The target is a putative quinol monooxygenase from Fundidesulfovibrio.

Target sequence: MPQVTVVATLVAKKGCDQELEKLLRGLVGHSRKDEGCVQYDLHRGIEEPRAYVFYEIWESMELLQKHSKTPHLEALQRDGAALIESRDIKVLEKIA

Starting nanobody (VHH), numbered sequentially along the chain: EVQLVESGGGLVQAGGSLRLSCVASGITFDDYLMAWYRQPPGNERDWVATILGKLKNYADSVKGRFTVSRDNAKNTLYLQMNSLEPEDTATYYCWDWFDDIWGQGTLVTVSS

Predicted structure:
Amino acid sequence: MPQVTVVATLVAKKGCDQELEKLLRGLVGHSRKDEGCVQYDLHRGIEEPRAYVFYEIWESMELLQKHSKTPHLEALQRDGAALIESRDIKVLEKIA
Amino acid sequence: EVQLVESGGGLVQAGGSLRLSCVASGITFDDYLMAWYRQPPGNERDWVATILGKLKNYADSVKGRFTVSRDNAKNTLYLQMNSLEPEDTATYYCWDWFDDIWGQGTLVTVSS
């Protein structure tokens, strides 16, 4: 099964960036333990400091989907939504 | 070593109230996400309530009846359960999202 790359951008609501960052830092630790996680890195925007970007590599689409159903991901999506202004998620195939 | 210990479960009649406690050791509470889940007999573990800083979120089935809170000085998470129904019968677990640690559970039985 081919590996998949994920680039996920989350922009914190004004005044919520510190609280969102705490949550996202914890998510890195949990996600790296999920089956099929090859890489899971968090970045903060230099010019847009309320923007946070995950760069992820998963062994397969199926394992990425399993990750999305874990309690820690479900809690982020359910409970973290109040901190998030916008999301953009790209699921990608590496071609070079 | 981080541990979570739930208490406060028991047998209660429908319409009654219970307060569950979850005491943490080996960590310091600090606005981290914590949650209550429950596992009805013979069923999967279901989300009940979450606390994240000042934010509180509840499953639809418990809204208006259950209240989650915490006392960071005591490292304790609470679940106040009012107007209990037989469908609330379950083993209740607390969960620390940051450390990914579950308690051993406390059984709540609600009789008709």
């Amino acid at each position: 099964m081919p590996q998949v790359t994920v680039v996920a951008t989350l922009v914190a609501k004004k005044g919520c960036d510190q609280e969102l960052e705490k949550l996202l830092r914890g998510l890195v630790g949990h996600s790296r333990k999920d089956e099929g996680c090859v890489q899971y890195d968090l970045h903060r925007g230099i010019e847009e400091p309320r923007a946070y970007v995950f760069y992820e590599i998963w062994e397969s689409m199926e394992l990425l989907q399993k990750h999305s159903k874990t309690p820690h991901l479900e809690a982020l999506q359910r409970d973290g939504a109040a901190l998030i202004e916008s999301r953009d998620i790209k699921v990608l195939e590496k071609i070079a | 070593e981080v541990q979570l210990v739930e208490s406060g479960g028991g047998l209660v009649q429908a319409g009654g109230s219970l307060r569950l406690s979850c005491v943490a050791s080996g960590i310091t509470f600090d606005d981290y996400l914590m949650a209550w889940y429950r596992q009805p007999p013979g069923n999967e573990r279901d989300w009940v309530a979450t606390i994240l800083g000042k934010l509180k979120n509840y499953a639809d089935s418990v809204k208006g009846r259950f209240t989650v809170s915490r006392d960071n000085a005591k490292n304790t998470l609470y679940l106040q359960m009012n107007s209990l129904e037989p469908e609330d019968t379950a083993t209740y677990y607390c969960w620390d999202w940051f450390d990914d640690i579950w308690g051993q559970g406390t059984l709540v039985t609600v009789s008709s």

Every structure and every effect on binding described here is a computed prediction, not a measurement.

## Design 1: N57Y

With N57Y in CDR2, predicted affinity falls far below that of the starting nanobody, the first parent. Binder N57 hydrogen-bonds to target D79, whereas the mutant has no reliable placement on the target. Tyrosine is probably too long to keep that bond.

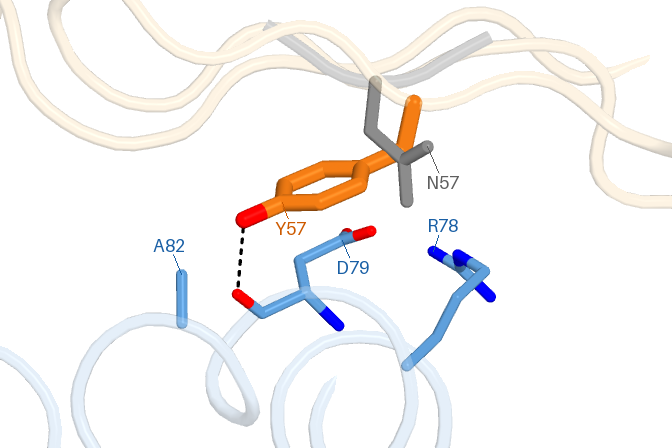
N57Y near target R78, D79 and A82, with the old side chain in gray, the new one in orange and target residues in blue. The close-ups each come from a single predicted structure, whose polar contacts are dashed; the description keeps to bonds found in a majority of the models.

## Design 2: L55I

L55I, also in CDR2, scores about level with the parent and is not kept. The leucine only grazes target A82 and L83, and isoleucine grazes A82 alone. So light a contact seems to leave room for either isomer.

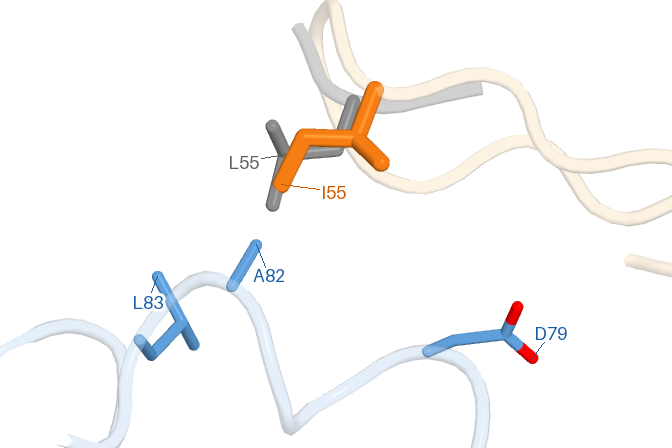
L55I beside target D79, A82 and L83.

## Design 3: N57D and F98H

Combining N57D with F98H in CDR3 lowers predicted affinity sharply. In the parent, N57 bonds to target D79, while F98 rests on target G26 and hydrogen-bonds to H30 through its backbone. The mutant has no dependable pose. Aspartate may repel D79, and histidine offers a less hydrophobic ring, but their effects cannot be separated.

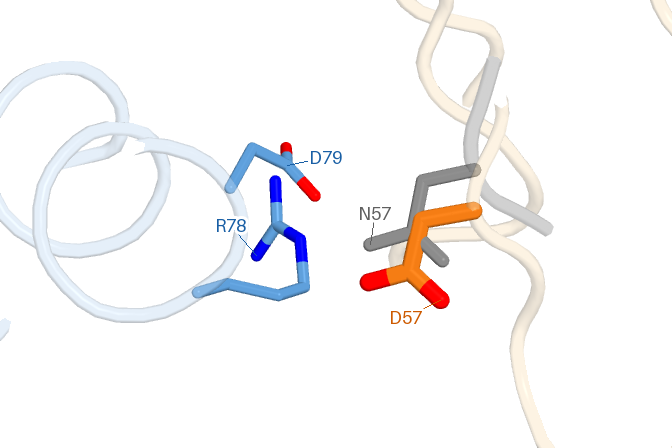
N57D with target R78 and D79.

## Design 4: L33G

The CDR1 mutant L33G is predicted to bind much more weakly. Binder L33 makes a hydrophobic contact with target L23, and with glycine no convincing complex emerges. Removing the side chain probably leaves a gap and may loosen the loop.

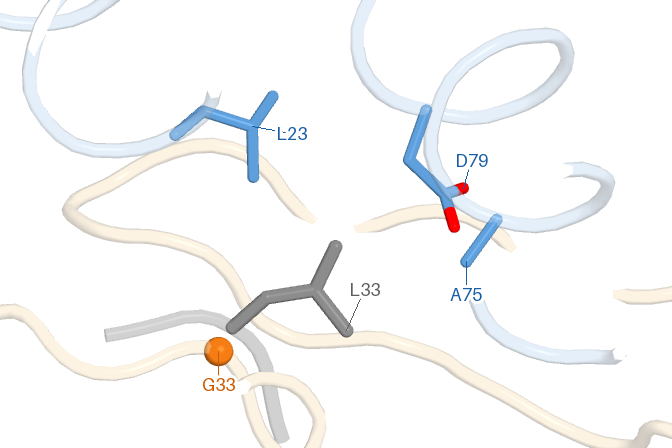
L33G laid onto the parent's pose, with target L23, A75 and D79.

## Design 5: W97N and D99R

Predicted affinity rises with W97N and D99R, both in CDR3, and this design becomes the parent. W97 lies against target L23, G26, L27, H30 and H72 and hydrogen-bonds to the H72 backbone. Asparagine keeps only the bond from its own backbone to H30. D99 brushes target H30, while R99 has no lasting contact.

Elsewhere, binder D31 gains a contact with target K22, F98 reaches target R25, and N57 adds a hydrogen bond to the backbone of target R78. The binder may settle differently and so offset the lost tryptophan contacts, but neither mutation can be credited alone.

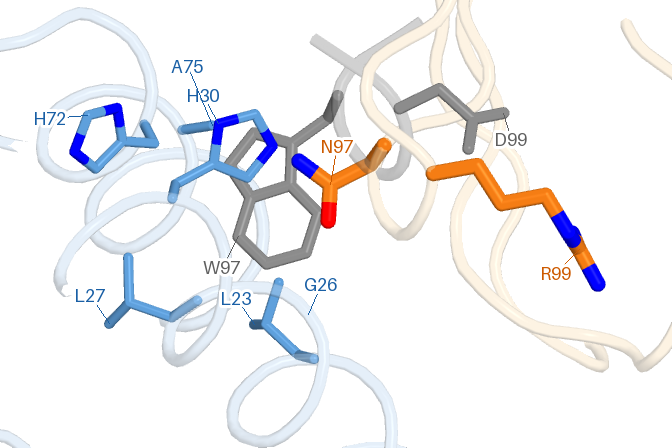
W97N and D99R with target L23, G26, L27, H30, H72 and A75.

## Design 6: L52S

L52S in CDR2 scores far below the new parent. Binder L52 sits against L23 on a target helix, and the serine mutant cannot be placed reliably. A small polar side chain is probably a poor cover for that hydrophobic surface.

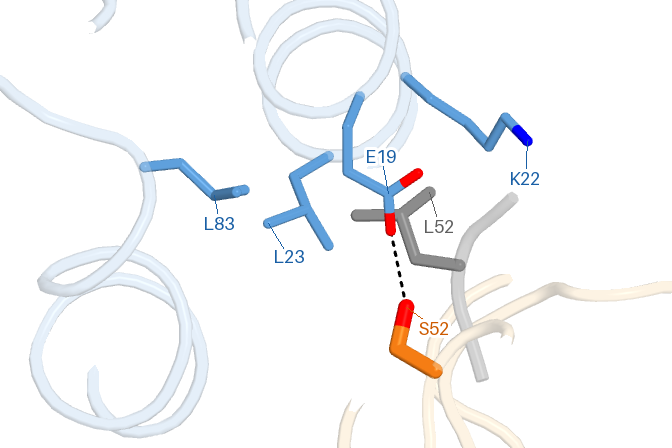
L52S near target E19, K22, L23 and L83.

## Design 7: L52K

With L52K, predicted affinity also falls steeply. The leucine's contact with target L23 gives way to an uncertain pose. Lysine has the length that serine lacks, but its charge may be costly to bury, even with target E19 nearby.

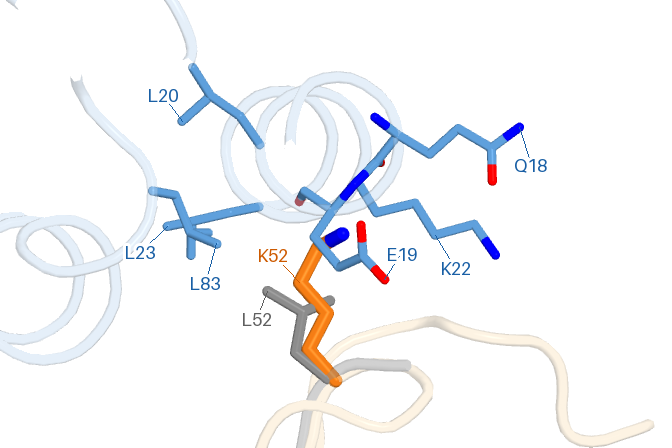
L52K laid onto the parent's pose, with target residues including E19, K22, L23 and L83.

## Design 8: D31S and L52R

The design with D31S in CDR1 and L52R in CDR2 is predicted to bind far more weakly. In the parent, D31 meets target K22 and L52 meets target L23; the mutant has no clear binding mode. Arginine plausibly shares lysine's problem at 52, though losing the acid beside K22 may also contribute.

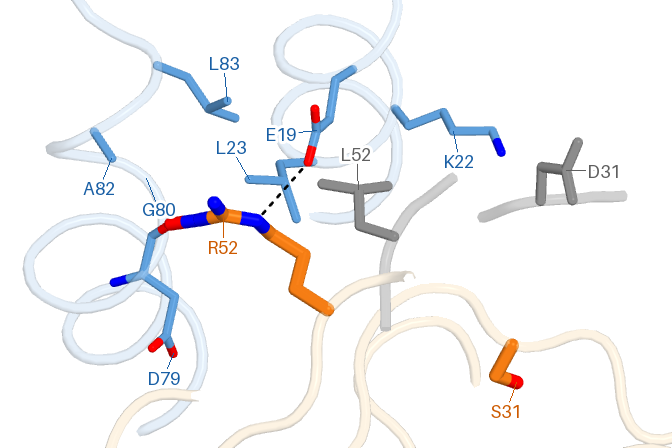
D31S and L52R with target residues including E19, K22, L23 and L83.

## Design 9: L33F

L33F brings a large fall in predicted affinity. In this parent, L33 of CDR1 lies against target D79, and the mutant finds no trustworthy fit. Since glycine also does badly, the position appears to need a side chain of about leucine's size.

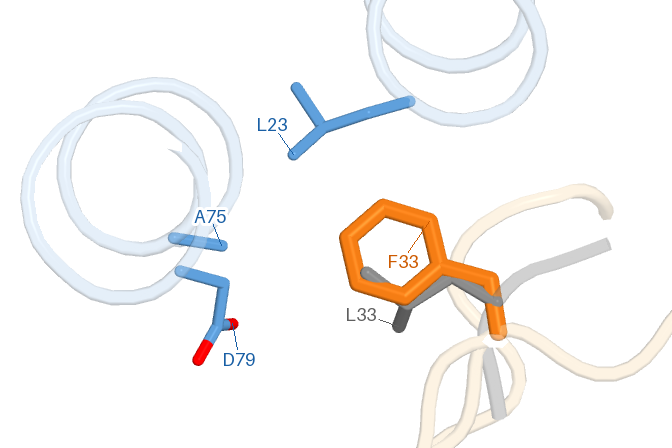
L33F with target L23, A75 and D79.

## Design 10: N57D and D100G

N57D paired with D100G in CDR3 scores far below the parent. N57 hydrogen-bonds to target D79 and the R78 backbone, and D100 contacts target H30. The mutant's pose is unresolved. Unlike asparagine, a charged aspartate side chain cannot donate hydrogen bonds, a plausible cause, although glycine also removes a contacting side chain.

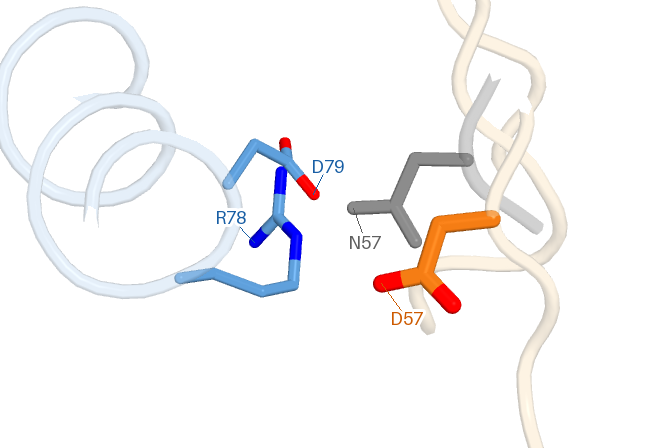
N57D beside target R78 and D79.

## Design 11: L55V

Predicted affinity falls with L55V. In this parent, L55 of CDR2 rests on target L83, whereas the shorter valine only skims E19 and L83. Binder D31 also loses target K22, and F98 shifts from target R25 to G26. Together with the neutral isoleucine in the earlier parent, this suggests that size matters more than branching at 55.

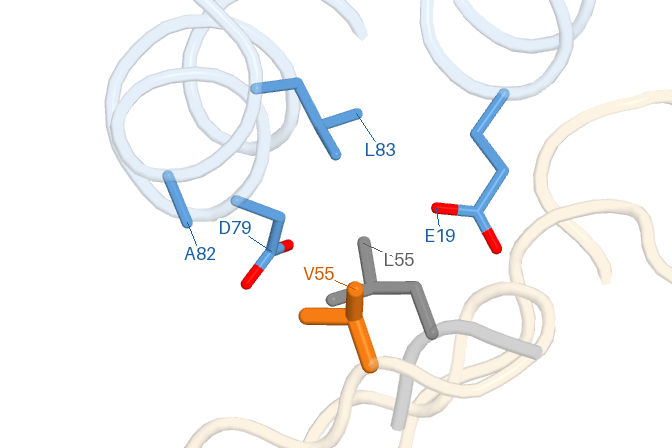
L55V near target E19, D79, A82 and L83.

## Design 12: N57D and D100Y

With N57D and D100Y together, the nanobody is predicted to bind much more weakly. The parent uses N57 to bond to target R78 and D79, and D100 to contact target H30; the mutant gives no reliable complex to compare. Every design containing N57D has dropped sharply, which casts suspicion on an acid beside D79, but none isolates it.

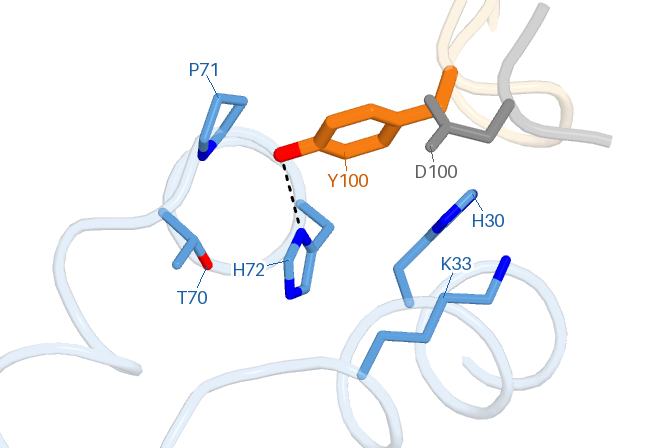
D100Y with target H30, K33, T70, P71 and H72.

## Design 13: D31Y

D31Y in CDR1 scores far below the parent. Binder D31 lies against target K22, and the tyrosine mutant has no well-defined pose. It may lose a favorable charge pairing, or the ring may be too bulky here.

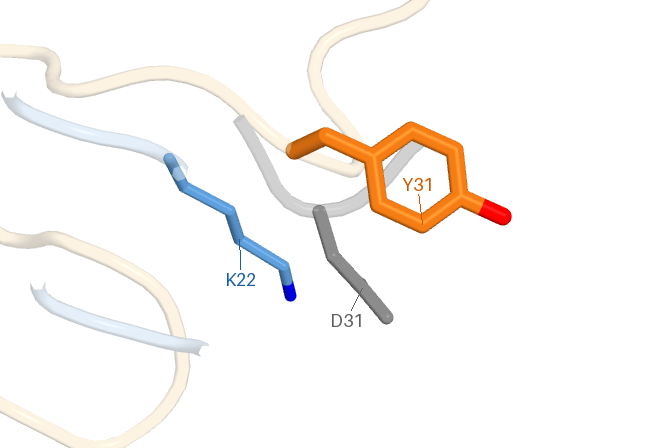
D31Y beside target K22.

## Design 14: F98L

F98L leaves predicted affinity essentially unchanged, and the parent stays. The CDR3 phenylalanine leans on target R25, while leucine makes only glancing contact with R25 and G26. The ring's contact therefore seems to add little in this parent.

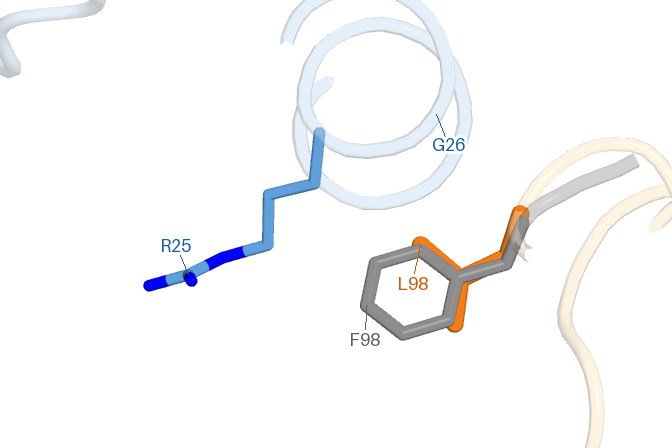
F98L with target R25 and G26.

## Design 15: L52F

L52F scores on a par with the parent and is not carried forward. Leucine contacts target L23, and phenylalanine extends this to E19 and L83. However, the binder loses the D31 contact with target K22, the N57 bond to the target R78 backbone and the F98 contact with target R25, so gains and losses may cancel. Set beside serine, lysine and arginine, this suggests that 52 needs to be hydrophobic.

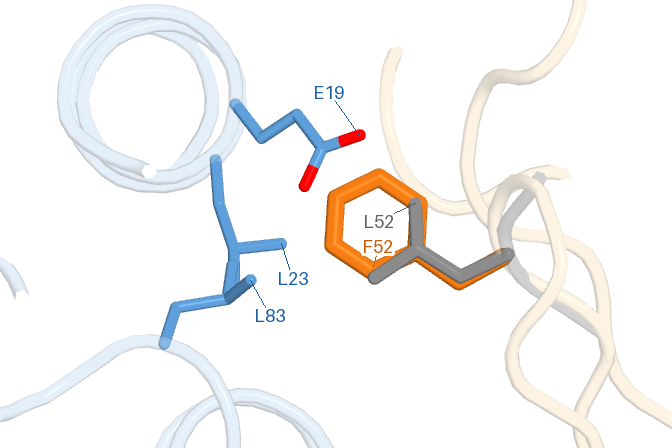
L52F with target E19, L23 and L83, the parent laid onto the new pose.

## Design 16: N97Y

The CDR3 mutant N97Y is predicted to bind more tightly and becomes the parent. Asparagine offers only a backbone hydrogen bond to target H30. Tyrosine fits against target L23, H72 and A75, hydrogen-bonds to the L23 backbone, and bonds to H72 through its own backbone. A ring with a polar tip seems well suited to bridging these helical stretches.

Binder Y32 also gains contact with target L23 and a bond to its backbone. F98 moves from target R25 to G26, and D31 loses target K22.

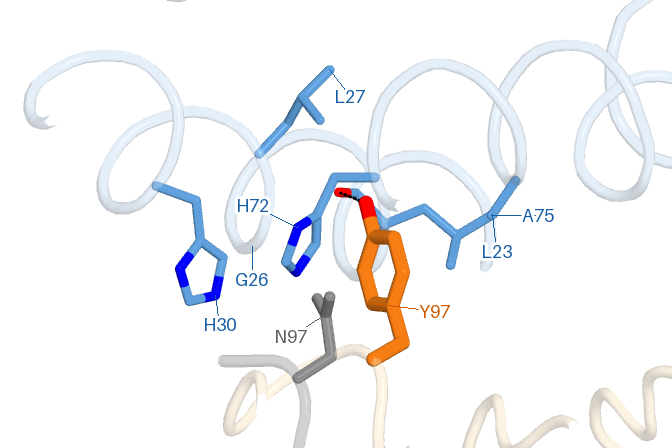
N97Y among target L23, G26, L27, H30, H72 and A75.

## Design 17: W95L

Predicted affinity falls sharply with W95L in CDR3. The tryptophan spans target P71, H72 and A75, and the mutant cannot be positioned with any certainty. Leucine is probably too small to replace the broad ring along this helix.

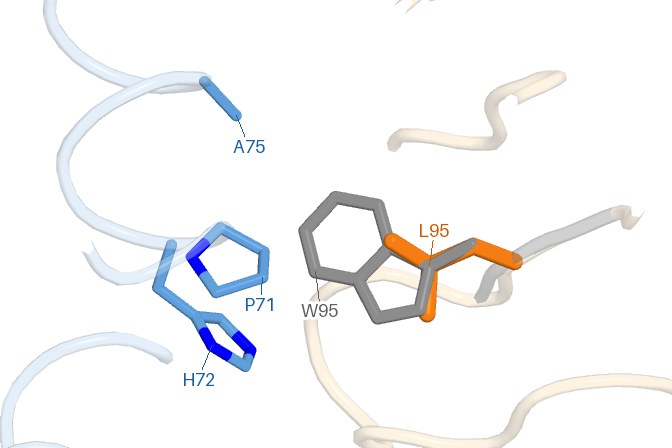
W95L laid onto the parent's pose, with target P71, H72 and A75.

## Design 18: D100Y

D100Y on its own scores above the parent and is carried forward. Both side chains contact target H30 and H72, but tyrosine adds a hydrogen bond to H72, and its ring may suit the histidines better. Binder Y97 gains contact with target H30 and a bond to the L27 backbone, and F98 reaches target L23. In exchange, hydrogen bonds from binder Y32, Y97 and F98 to target L23, H72 and H30, respectively, are lost.

The result points further toward N57D as the problem in design 12, although the parents differ.

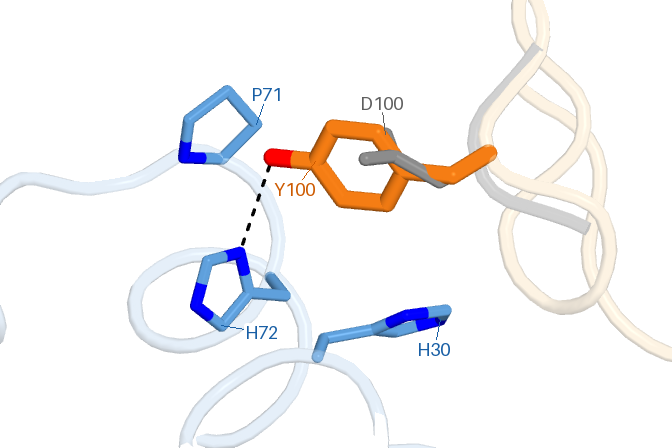
D100Y beside target H30, P71 and H72.

## Design 19: T50K and F98S

T50K in CDR2 with F98S in CDR3 is predicted to bind far more weakly. In the parent, T50 touches and hydrogen-bonds to target D79, and F98 covers target K22, L23 and G26. The mutant has no credible pose. Lysine may be too long for the threonine's place despite its complementary charge, and serine gives up hydrophobic surface; either could be responsible.

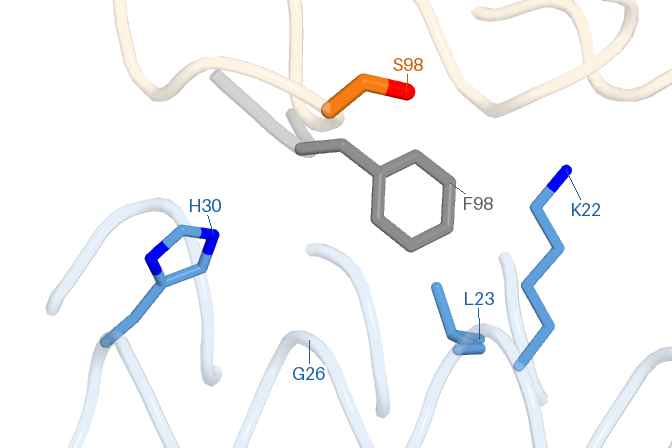
F98S laid onto the parent's pose, with target K22, L23, G26 and H30.

## What the predictions favor

Design 18 is the best overall and scores far above the starting nanobody, from which it differs by W97Y, D99R and D100Y.

Final sequence: EVQLVESGGGLVQAGGSLRLSCVASGITFDDYLMAWYRQPPGNERDWVATILGKLKNYADSVKGRFTVSRDNAKNTLYLQMNSLEPEDTATYYCWDYFRYIWGQGTLVTVSS

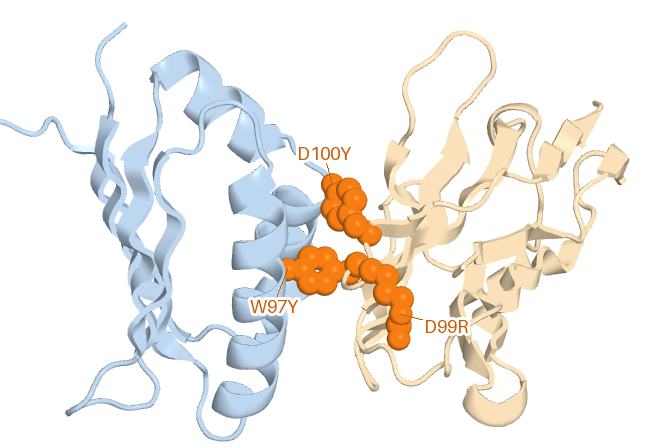
The final complex, with the target in pale blue, the binder in pale orange and the side chains of W97Y, D99R and D100Y as orange spheres.

The final interface is modelled with confidence on a helical face of the target. The predictions favor aromatic CDR3 side chains there: tryptophan at 95 over target P71 and A75, tyrosine at 97 bonding to the backbone of target L23 and L27, and tyrosine at 100 against target H30 and H72. F98 covers target K22, L23 and G26, though leucine is tolerated in an earlier parent. The contribution of R99 is unknown.

Around target R78 and D79, the favored design keeps small, neutral hydrogen-bonding residues, T50 and N57, with framework Y37 and W47 meeting R78. The predictions also favor leucine or phenylalanine at binder position 52, leucine-sized side chains at 33 and 55, and aspartate over tyrosine at 31.

They disfavor polar or charged residues at 52, glycine or phenylalanine at 33, smaller side chains at 55 and 95, and tyrosine at 57. Aspartate at 57 is probably also best avoided, though it is only seen alongside other mutations.